The target is a RimJ/RimL family protein N-acetyltransferase from Actinomycetes.

Target sequence: MDSAVLRRWRHDDLAEVHGVVTEALPHLRPWMPWAAGDYPLDVAAEFLDLCDRNWRSGDAYTYAITVDGAIAGCISLERRIGPGGLEIGYWLHPDHTGRGLATTSTAALIDEAFALPGIDRVEIWHDAANTASQGVPQRLGFTCVDRRSATRGPKNSGDDGIDVIWRLSRPPQQ

Starting nanobody, numbered sequentially along its chain: EVQLVESGGGLVQAGGSLRLSCVASGIRDYSPREAWYRQPPGNERDWVATIAGKKPEYADSVKGRFTVSRDNAKNTLYLQMNSLEPEDTATYYCWDMHRKIWGQGTLVTVSS

This is the structural model for those sequences.
Amino acid sequence: MDSAVLRRWRHDDLAEVHGVVTEALPHLRPWMPWAAGDYPLDVAAEFLDLCDRNWRSGDAYTYAITVDGAIAGCISLERRIGPGGLEIGYWLHPDHTGRGLATTSTAALIDEAFALPGIDRVEIWHDAANTASQGVPQRLGFTCVDRRSATRGPKNSGDDGIDVIWRLSRPPQQ
Amino acid sequence: EVQLVESGGGLVQAGGSLRLSCVASGIRDYSPREAWYRQPPGNERDWVATIAGKKPEYADSVKGRFTVSRDNAKNTLYLQMNSLEPEDTATYYCWDMHRKIWGQGTLVTVSS
């Protein structure tokens, strides 16, 4: 059983994240619009810079998923679903899929999200064709609250064009 | 709240030029992957150009005529459109890949 450690991205991750993403591109392209083209080193550098800026502004909290100190993927909390909500997004290098890393990493980010002031829900969105992605919210007790025509961007090559939306609400405080 | 606002559209004769701007408002910082799309009347939204880092990519129909660029200090994406043709008539939208948001669009009409 792999044990994941989440940490903030660092500028000295540049060479490693560039290599990991480049190896993962064929796996990611059907689902991730940023993976459709090449992933040159200056784009990797801008990703790391964006992570820092978003952390300072609160627009997103983006973590490296690591296994034994090596980058295995990425998971984030994103402020793009309206007031009180954070969207969880992730990707894994294909060598690290199917081992519970996405589920354990998502569970940790749920705790981080509800520690933030003003956050009352988290959501996971995936295209209906990406059936592998539904397992994470199912295992973590999310409710499927909607299935709708996708309007947040162009259709990725693997997409059906239907967003499936999963939600977990903050438990009442006692 | 983050919004993308396009400007610079209008009526232009064939052979003319226009420069579109897309400005992000609110608390959003610059995104490393931004794109231009266009929606001709009665048609689906079509890809025009993407900038990723400093490497632009273009749809075949606009190569050599359109140039995408970005001013990070102004948080502004540009589309320079030269040698415009009636087939370029469309509403032009900018798109932020990471935030998954569209602008409201700016209409370009190219008359023959």

All the structures and effects on binding described here are computed predictions, and none has been measured at the bench.

Binder K100, in CDR3, lies against target R80 and R152, although all three are positively charged. What happens with the swap K100→R?

Result: Predicted affinity decreases, so the starting design remains the template, the best design so far and the parent of the next mutant. The new arginine meets the same target residues, probably crowding them with a larger charged group while relieving none of the repulsion.

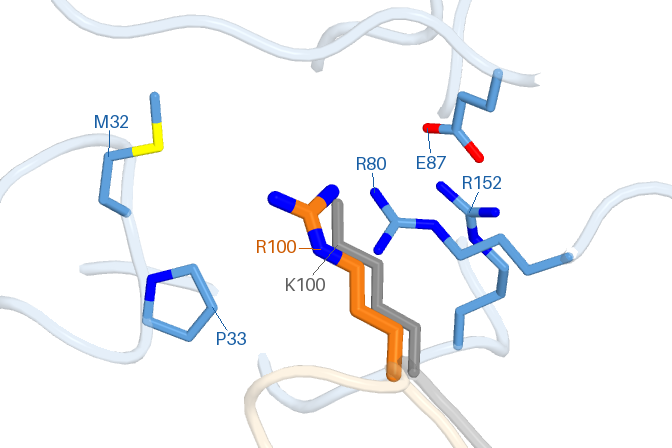
Binder K100→R beside target R80, E87 and R152, with the old side chain gray, the new one orange and target residues blue. Here and below, any dashes link polar atoms that lie close in one sampled model; some don't hold up in repeat predictions, and the text doesn't count them.

In CDR3, binder W95 rests on target P33, G153 and P154 and hydrogen-bonds to the backbone of target R152, while binder R99 forms a salt bridge with target D59. How does a mutant with W95→E and R99→W fare?

Result: The pair is predicted to be severely damaging and is dropped. The nanobody can no longer be placed reliably on the target. Putting a charge where a broad ring covered two prolines is a plausible cause, but this mutant cannot separate the swaps.

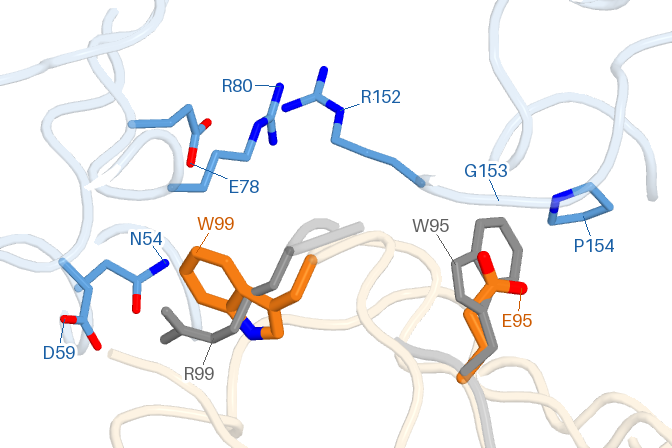
Binder W95→E and R99→W, overlaid on the template's pose, near target D59, R152, G153 and P154.

Binder A52, in CDR2, only grazes target V43, and binder R99 pairs with target D59. What if A52→L is combined with R99→Y?

Result: This mutant is a better predicted binder and becomes the template. Binder L52 brushes target W34, V43 and E46, and binder Y99 hydrogen-bonds to target D59, while binder R33 loses its packing and hydrogen bond with target W34. The gain could come from the leucine's longer reach, the tyrosine's ring and hydroxyl, or both.

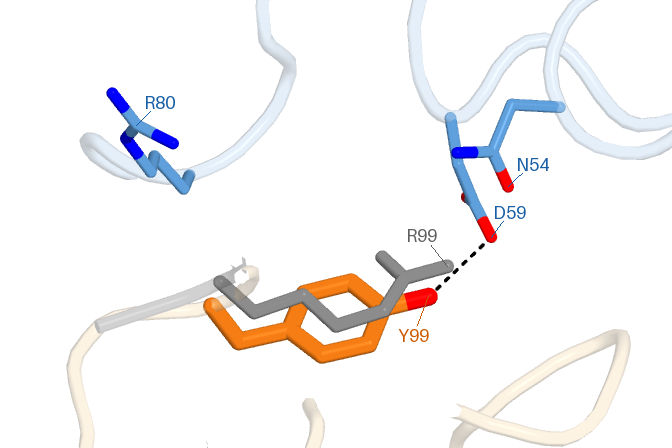
Binder R99→Y with target N54, D59 and R80.

Binder M97, in CDR3, nestles against target P33 and W34. How does this nonpolar patch respond to M97→Y?

Result: The swap is computed to be highly unfavorable and is discarded. No dependable binding arrangement emerges. Perhaps the flexible methionine fits a space that cannot take a rigid ring with a polar tip.

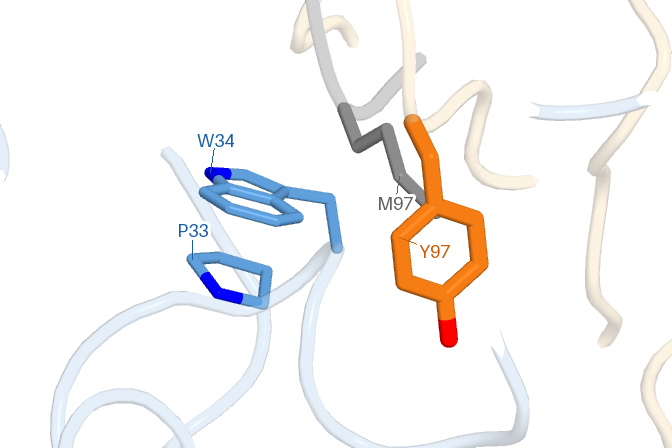
Binder M97→Y with target P33 and W34.

Binder R33, in CDR1, now makes only glancing contact with target W34, E46 and F47. What does reversing its charge with R33→E do?

Result: The swap is predicted to be tolerated, with little change either way, and the template keeps its arginine. The glutamate skims target L50. Binder K55 gains packing on target V43, while binder P32 and G53 lose contacts with target E46. In this template, position 33 seems too loosely engaged for its charge to matter much.

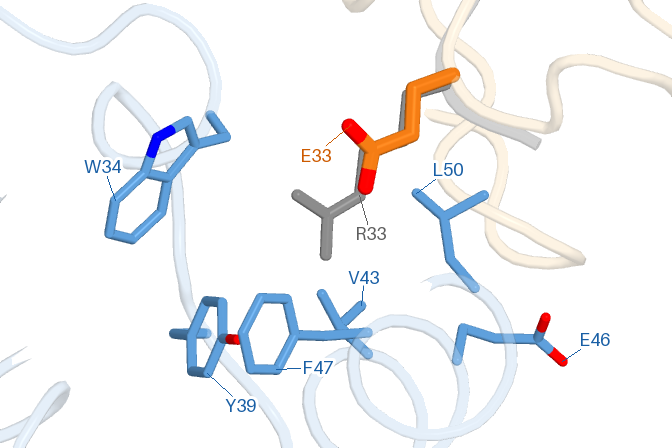
Binder R33→E among target W34, E46, F47 and L50.

Binder W95 still covers target P33, G153 and P154 and bonds to the backbone of target R152. What follows from W95→N alone?

Result: Predicted affinity decreases sharply, and the tryptophan stays. The model finds no convincing way to dock this mutant. Since asparagine is uncharged, losing the large ring appears to be enough to undo the interface.

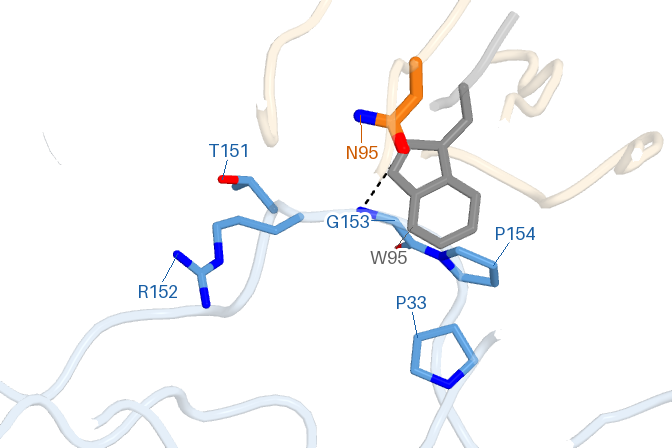
Binder W95→N with target P33, R152, G153 and P154.

Return to binder K100, pressed against the positive target residues R80 and R152. What is the effect of K100→E?

Result: The mutant is a poorer predicted binder and is set aside. The glutamate does form salt bridges with both arginines, and binder R33 gains a hydrogen bond to the backbone of target V43. However, the new negative charge also lies near target E87. That repulsion, or the cost of stripping water from a carboxylate, may outweigh the new bonds.

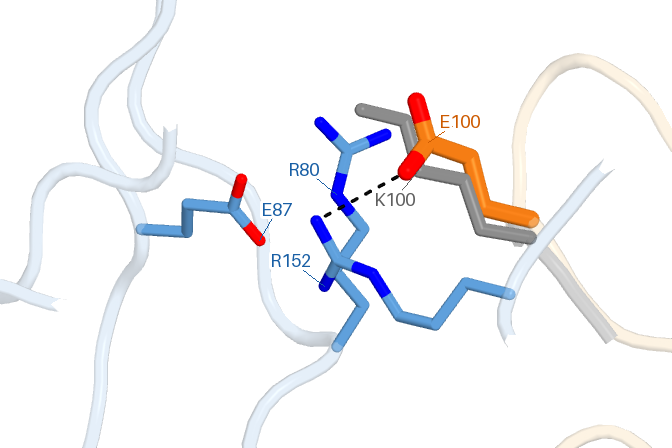
Binder K100→E with target R80, E87 and R152.

Binder G53, in CDR2, hydrogen-bonds through its backbone to target E46. What happens when G53→N gives it a side chain?

Result: This is computed to be unfavorable, so glycine is retained. The asparagine leans on target E46, but the hydrogen bond is gone. Glycine may allow a loop shape that asparagine adopts less easily.

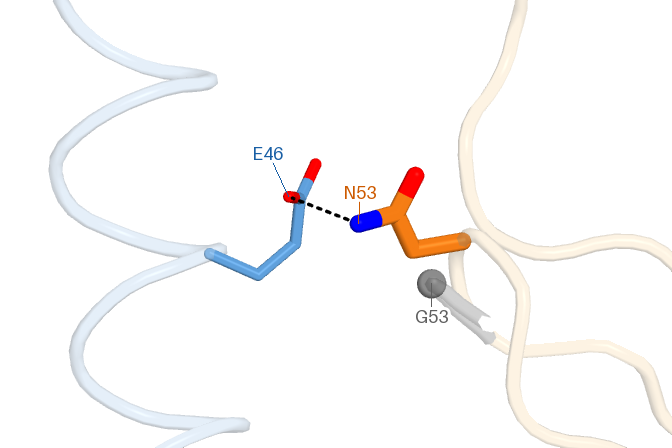
Binder G53→N beside target E46, with the template overlaid on the mutant's pose.

Binder Y99 hydrogen-bonds to target D59. Glutamine can also donate hydrogen bonds, so how does Y99→Q compare?

Result: It is predicted to be very damaging, and the template is unchanged. The modelled complex is too uncertain for its contacts to be read. A donor alone seems insufficient here, and the tyrosine's reach or rigidity may matter too.

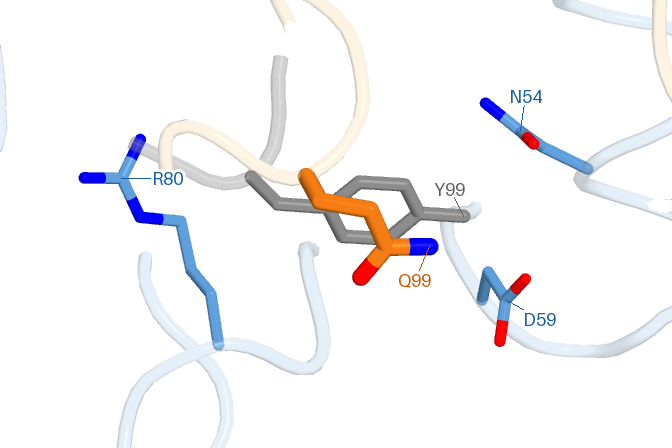
Binder Y99→Q with target N54, D59 and R80.

Binder P32, in CDR1, sits against target E46 and L50, and binder L52 lightly touches target W34, V43 and E46. What do P32→V and L52→F do together?

Result: Predicted affinity decreases, and neither swap is kept. The phenylalanine settles onto target W34, Y39 and V43, but the valine scarcely reaches target E46. Binder R28 and G53 lose hydrogen bonds to target S57 and E46 respectively, and binder Y30 loses its packing on target R53. Either swap might shift the loops enough to cost more than the new packing returns.

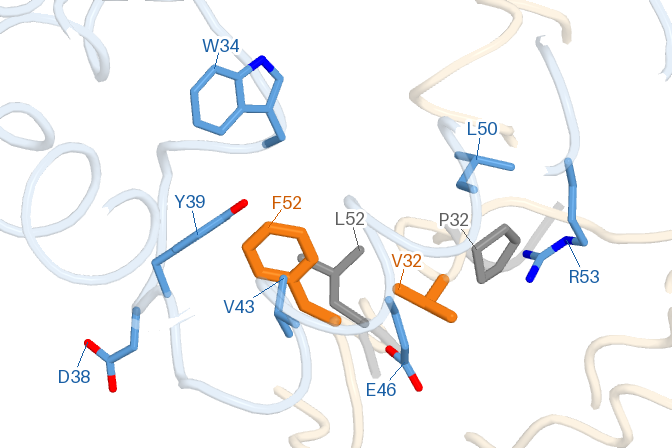
Binder P32→V and L52→F near target W34, Y39, V43, E46 and L50.

Binder D29, in CDR1, lies against target R53 and forms a salt bridge with it. What does one extra carbon, through D29→E, change?

Result: Predicted affinity holds about level, and the template stays as it is. The glutamate rests on target R53 and S57 without the salt bridge, and binder G53 loses its bond to target E46. The bridge may be worth little, or the added contact may compensate.

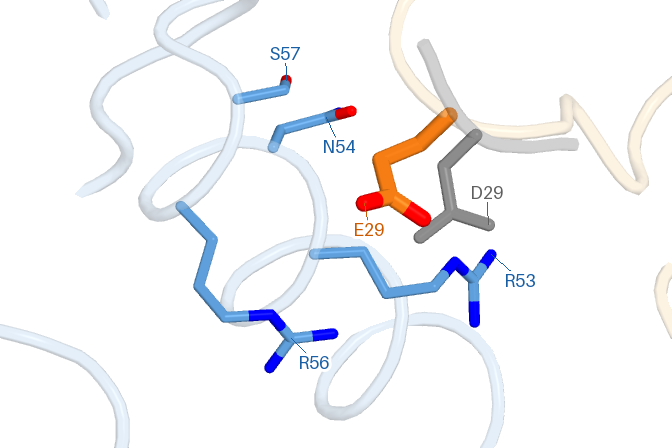
Binder D29→E with target R53, N54, R56 and S57.

Binder Y30, in CDR1, leans on target R53, and binder Y99 bonds to target D59. What if Y30→D and Y99→R offer each partner an opposite charge?

Result: The mutant is a much poorer predicted binder and is not carried forward. Binder R99 regains its salt bridge to target D59, but binder D30 hardly meets target R53. The salt bridge from binder D29 disappears, as do hydrogen bonds from binder R28 and G53. Complementary charges apparently cannot replace the two tyrosines, though each swap's share of the loss is unknown.

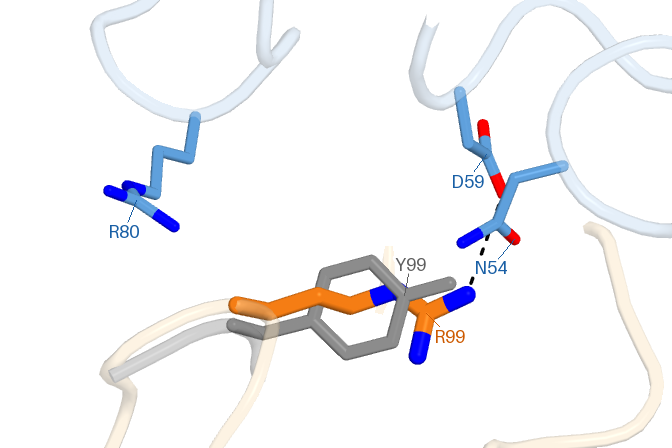
Binder Y99→R with target N54, D59 and R80.

Binder K54, in CDR2, makes a hydrogen bond from its backbone to target D42. Where does K54→I lead?

Result: The swap is predicted to be advantageous and joins the template. The isoleucine itself has no consistent contact with the target, and binder G53 loses its bond to target E46. Meanwhile binder R33 gains packing on target E46, and binder K55 on target V43. The benefit may come indirectly from a resettled loop, but the contacts do not clearly explain it.

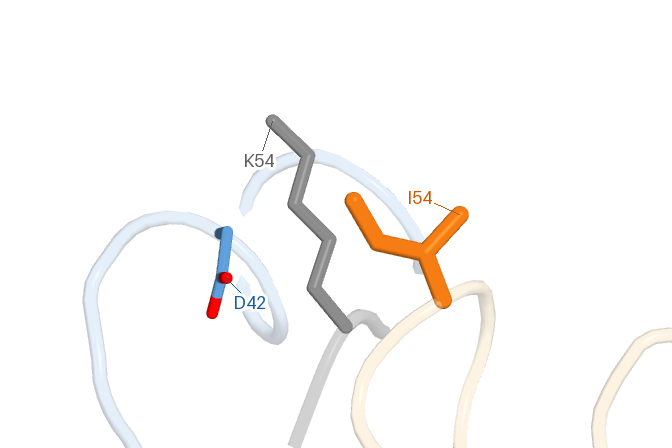
Binder K54→I with target D42.

Binder H98, in CDR3, holds target R80 through a backbone hydrogen bond. How does H98→Q turn out?

Result: Predicted affinity increases, and this mutant takes over as the template. The glutamine keeps the backbone bond and adds a hydrogen bond to target N54. Binder Y30 also gains a hydrogen bond to target R53, and binder R33 comes to rest on target L50. The flexible amide probably reaches a polar partner that the histidine ring missed.

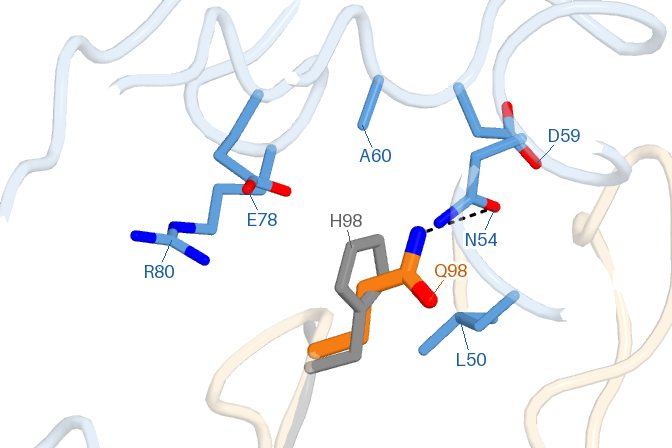
Binder H98→Q among target L50, N54, E78 and R80.

With binder Q98 now bonded to target N54 and R80, what does Q98→F bring?

Result: It is computed to be unfavorable, and glutamine remains. The ring lies against target D59, A60 and E78, and the backbone bond to target R80 survives, but the bond to target N54 is lost. A nonpolar ring beside two acidic groups is likely a poor exchange for it.

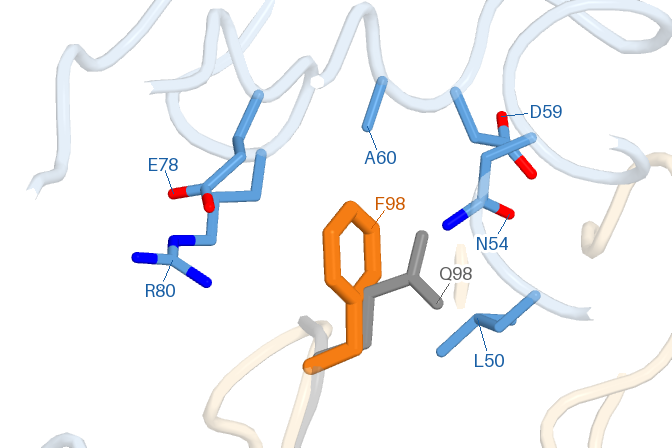
Binder Q98→F among target N54, D59, A60, E78 and R80.

Binder L52 now sits on target V43, while binder Y99 both presses on target D59 and hydrogen-bonds to it. What comes of L52→P with Y99→L?

Result: Predicted affinity decreases steeply, and both swaps are left behind. No trustworthy placement on the target is found. Proline may distort the backbone at the start of CDR2, and leucine's side chain cannot hydrogen-bond to an aspartate, so either could be responsible.

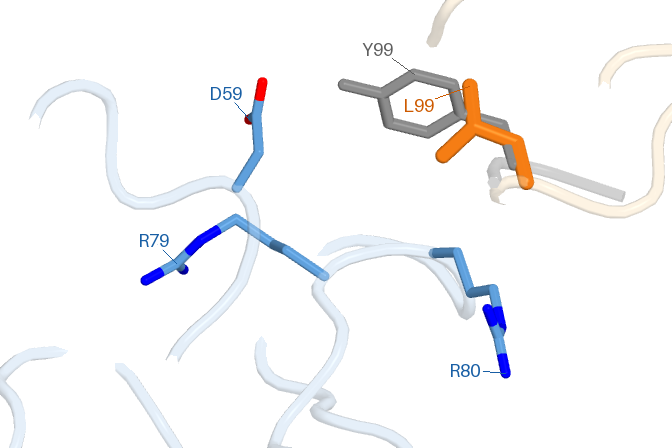
Binder Y99→L, overlaid on the template's pose, with target D59, R79 and R80.

Binder L52 still rests on target V43. What does L52→F do when binder P32 is left in place?

Result: The mutant is a poorer predicted binder, so leucine stays. This time the ring only skims target P33, W34 and V43. Binder K55 loses its packing on target V43, and binder E57 its hydrogen bond to the backbone of target D38. The extra bulk probably nudges CDR2 out of position.

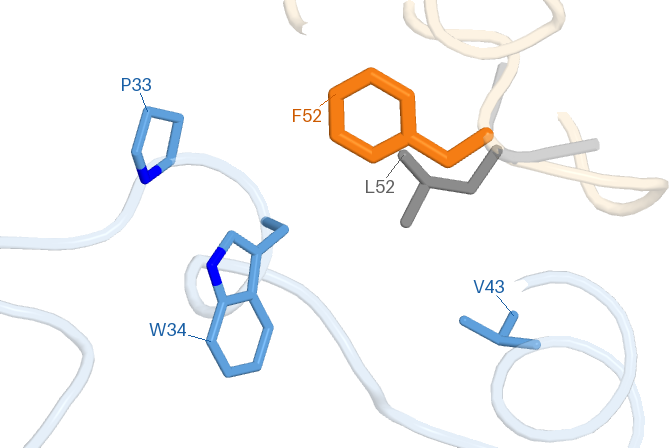
Binder L52→F with target P33, W34 and V43.

Binder K55, in CDR2, lies along target V43, and binder Q98 bonds to target N54 and R80. How do K55→Y and Q98→R fare together?

Result: The combination is computed to be strongly unfavorable and is not adopted. The tyrosine covers target P40 and V43, while the arginine keeps only the backbone bond to target R80. Losing the bond to target N54 and bringing another positive charge near target R80 could contribute, but the tyrosine may share the blame.

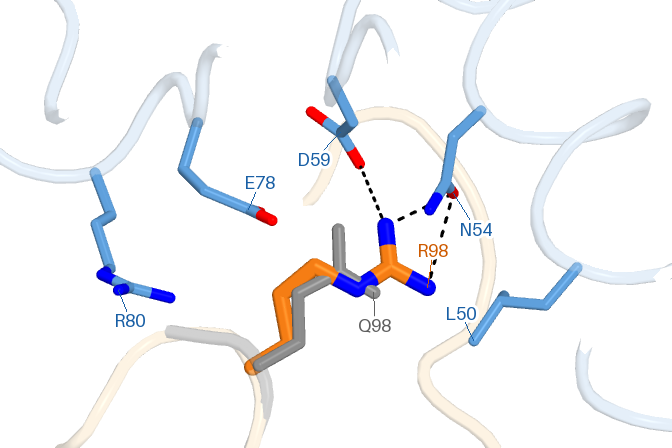
Binder Q98→R among target N54, D59, E78 and R80.

The best design overall carries A52→L, K54→I, H98→Q and R99→Y. It is a far better predicted binder than the starting nanobody, and its interface is modelled with confidence.

Final sequence: EVQLVESGGGLVQAGGSLRLSCVASGIRDYSPREAWYRQPPGNERDWVATILGIKPEYADSVKGRFTVSRDNAKNTLYLQMNSLEPEDTATYYCWDMQYKIWGQGTLVTVSS

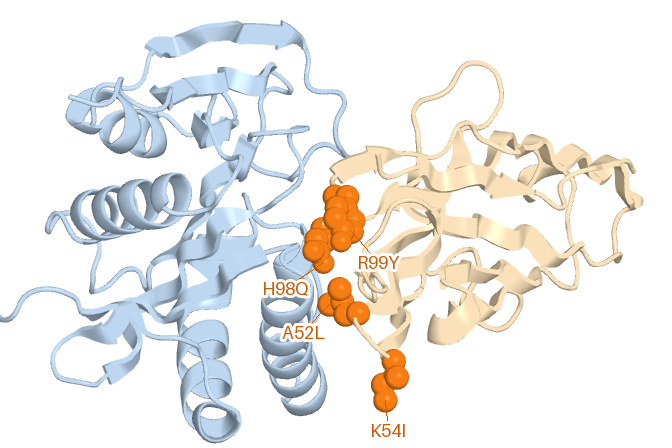
The whole final complex, with the target pale blue, the binder pale orange and the side chains that differ from the start as orange spheres.

What, then, does this target want from a binder? The predictions put the greatest demands on CDR3. They favor tryptophan at binder position 95, spread over target P33, G153 and P154, and flexible methionine at 97, against target P33 and W34. Binder Y37 and W102 also lie against target P154, though neither is tested. For the polar surface nearby, they favor glutamine at binder position 98, bonded to target N54, and tyrosine at 99, bonded to target D59. At binder position 100, lysine is preferred to both arginine and glutamate, despite its positive neighbors.

In the other loops, the favored design keeps binder Y30 on target R53 and binder P32 on target L50, although each is tested only alongside another swap. It has a medium-sized nonpolar leucine at binder position 52, against target V43, followed by glycine at 53 and isoleucine at 54. Binder positions 29 and 33 each accept glutamate in the template where it is tried.

The predictions argue against trading the rings of binder W95 or Y99 for smaller polar groups, and against placing bulky aromatic rings at binder positions 52, 97 or 98. They also discourage choosing a swap by charge alone, since on this surface a mutant can gain salt bridges and still lose predicted affinity.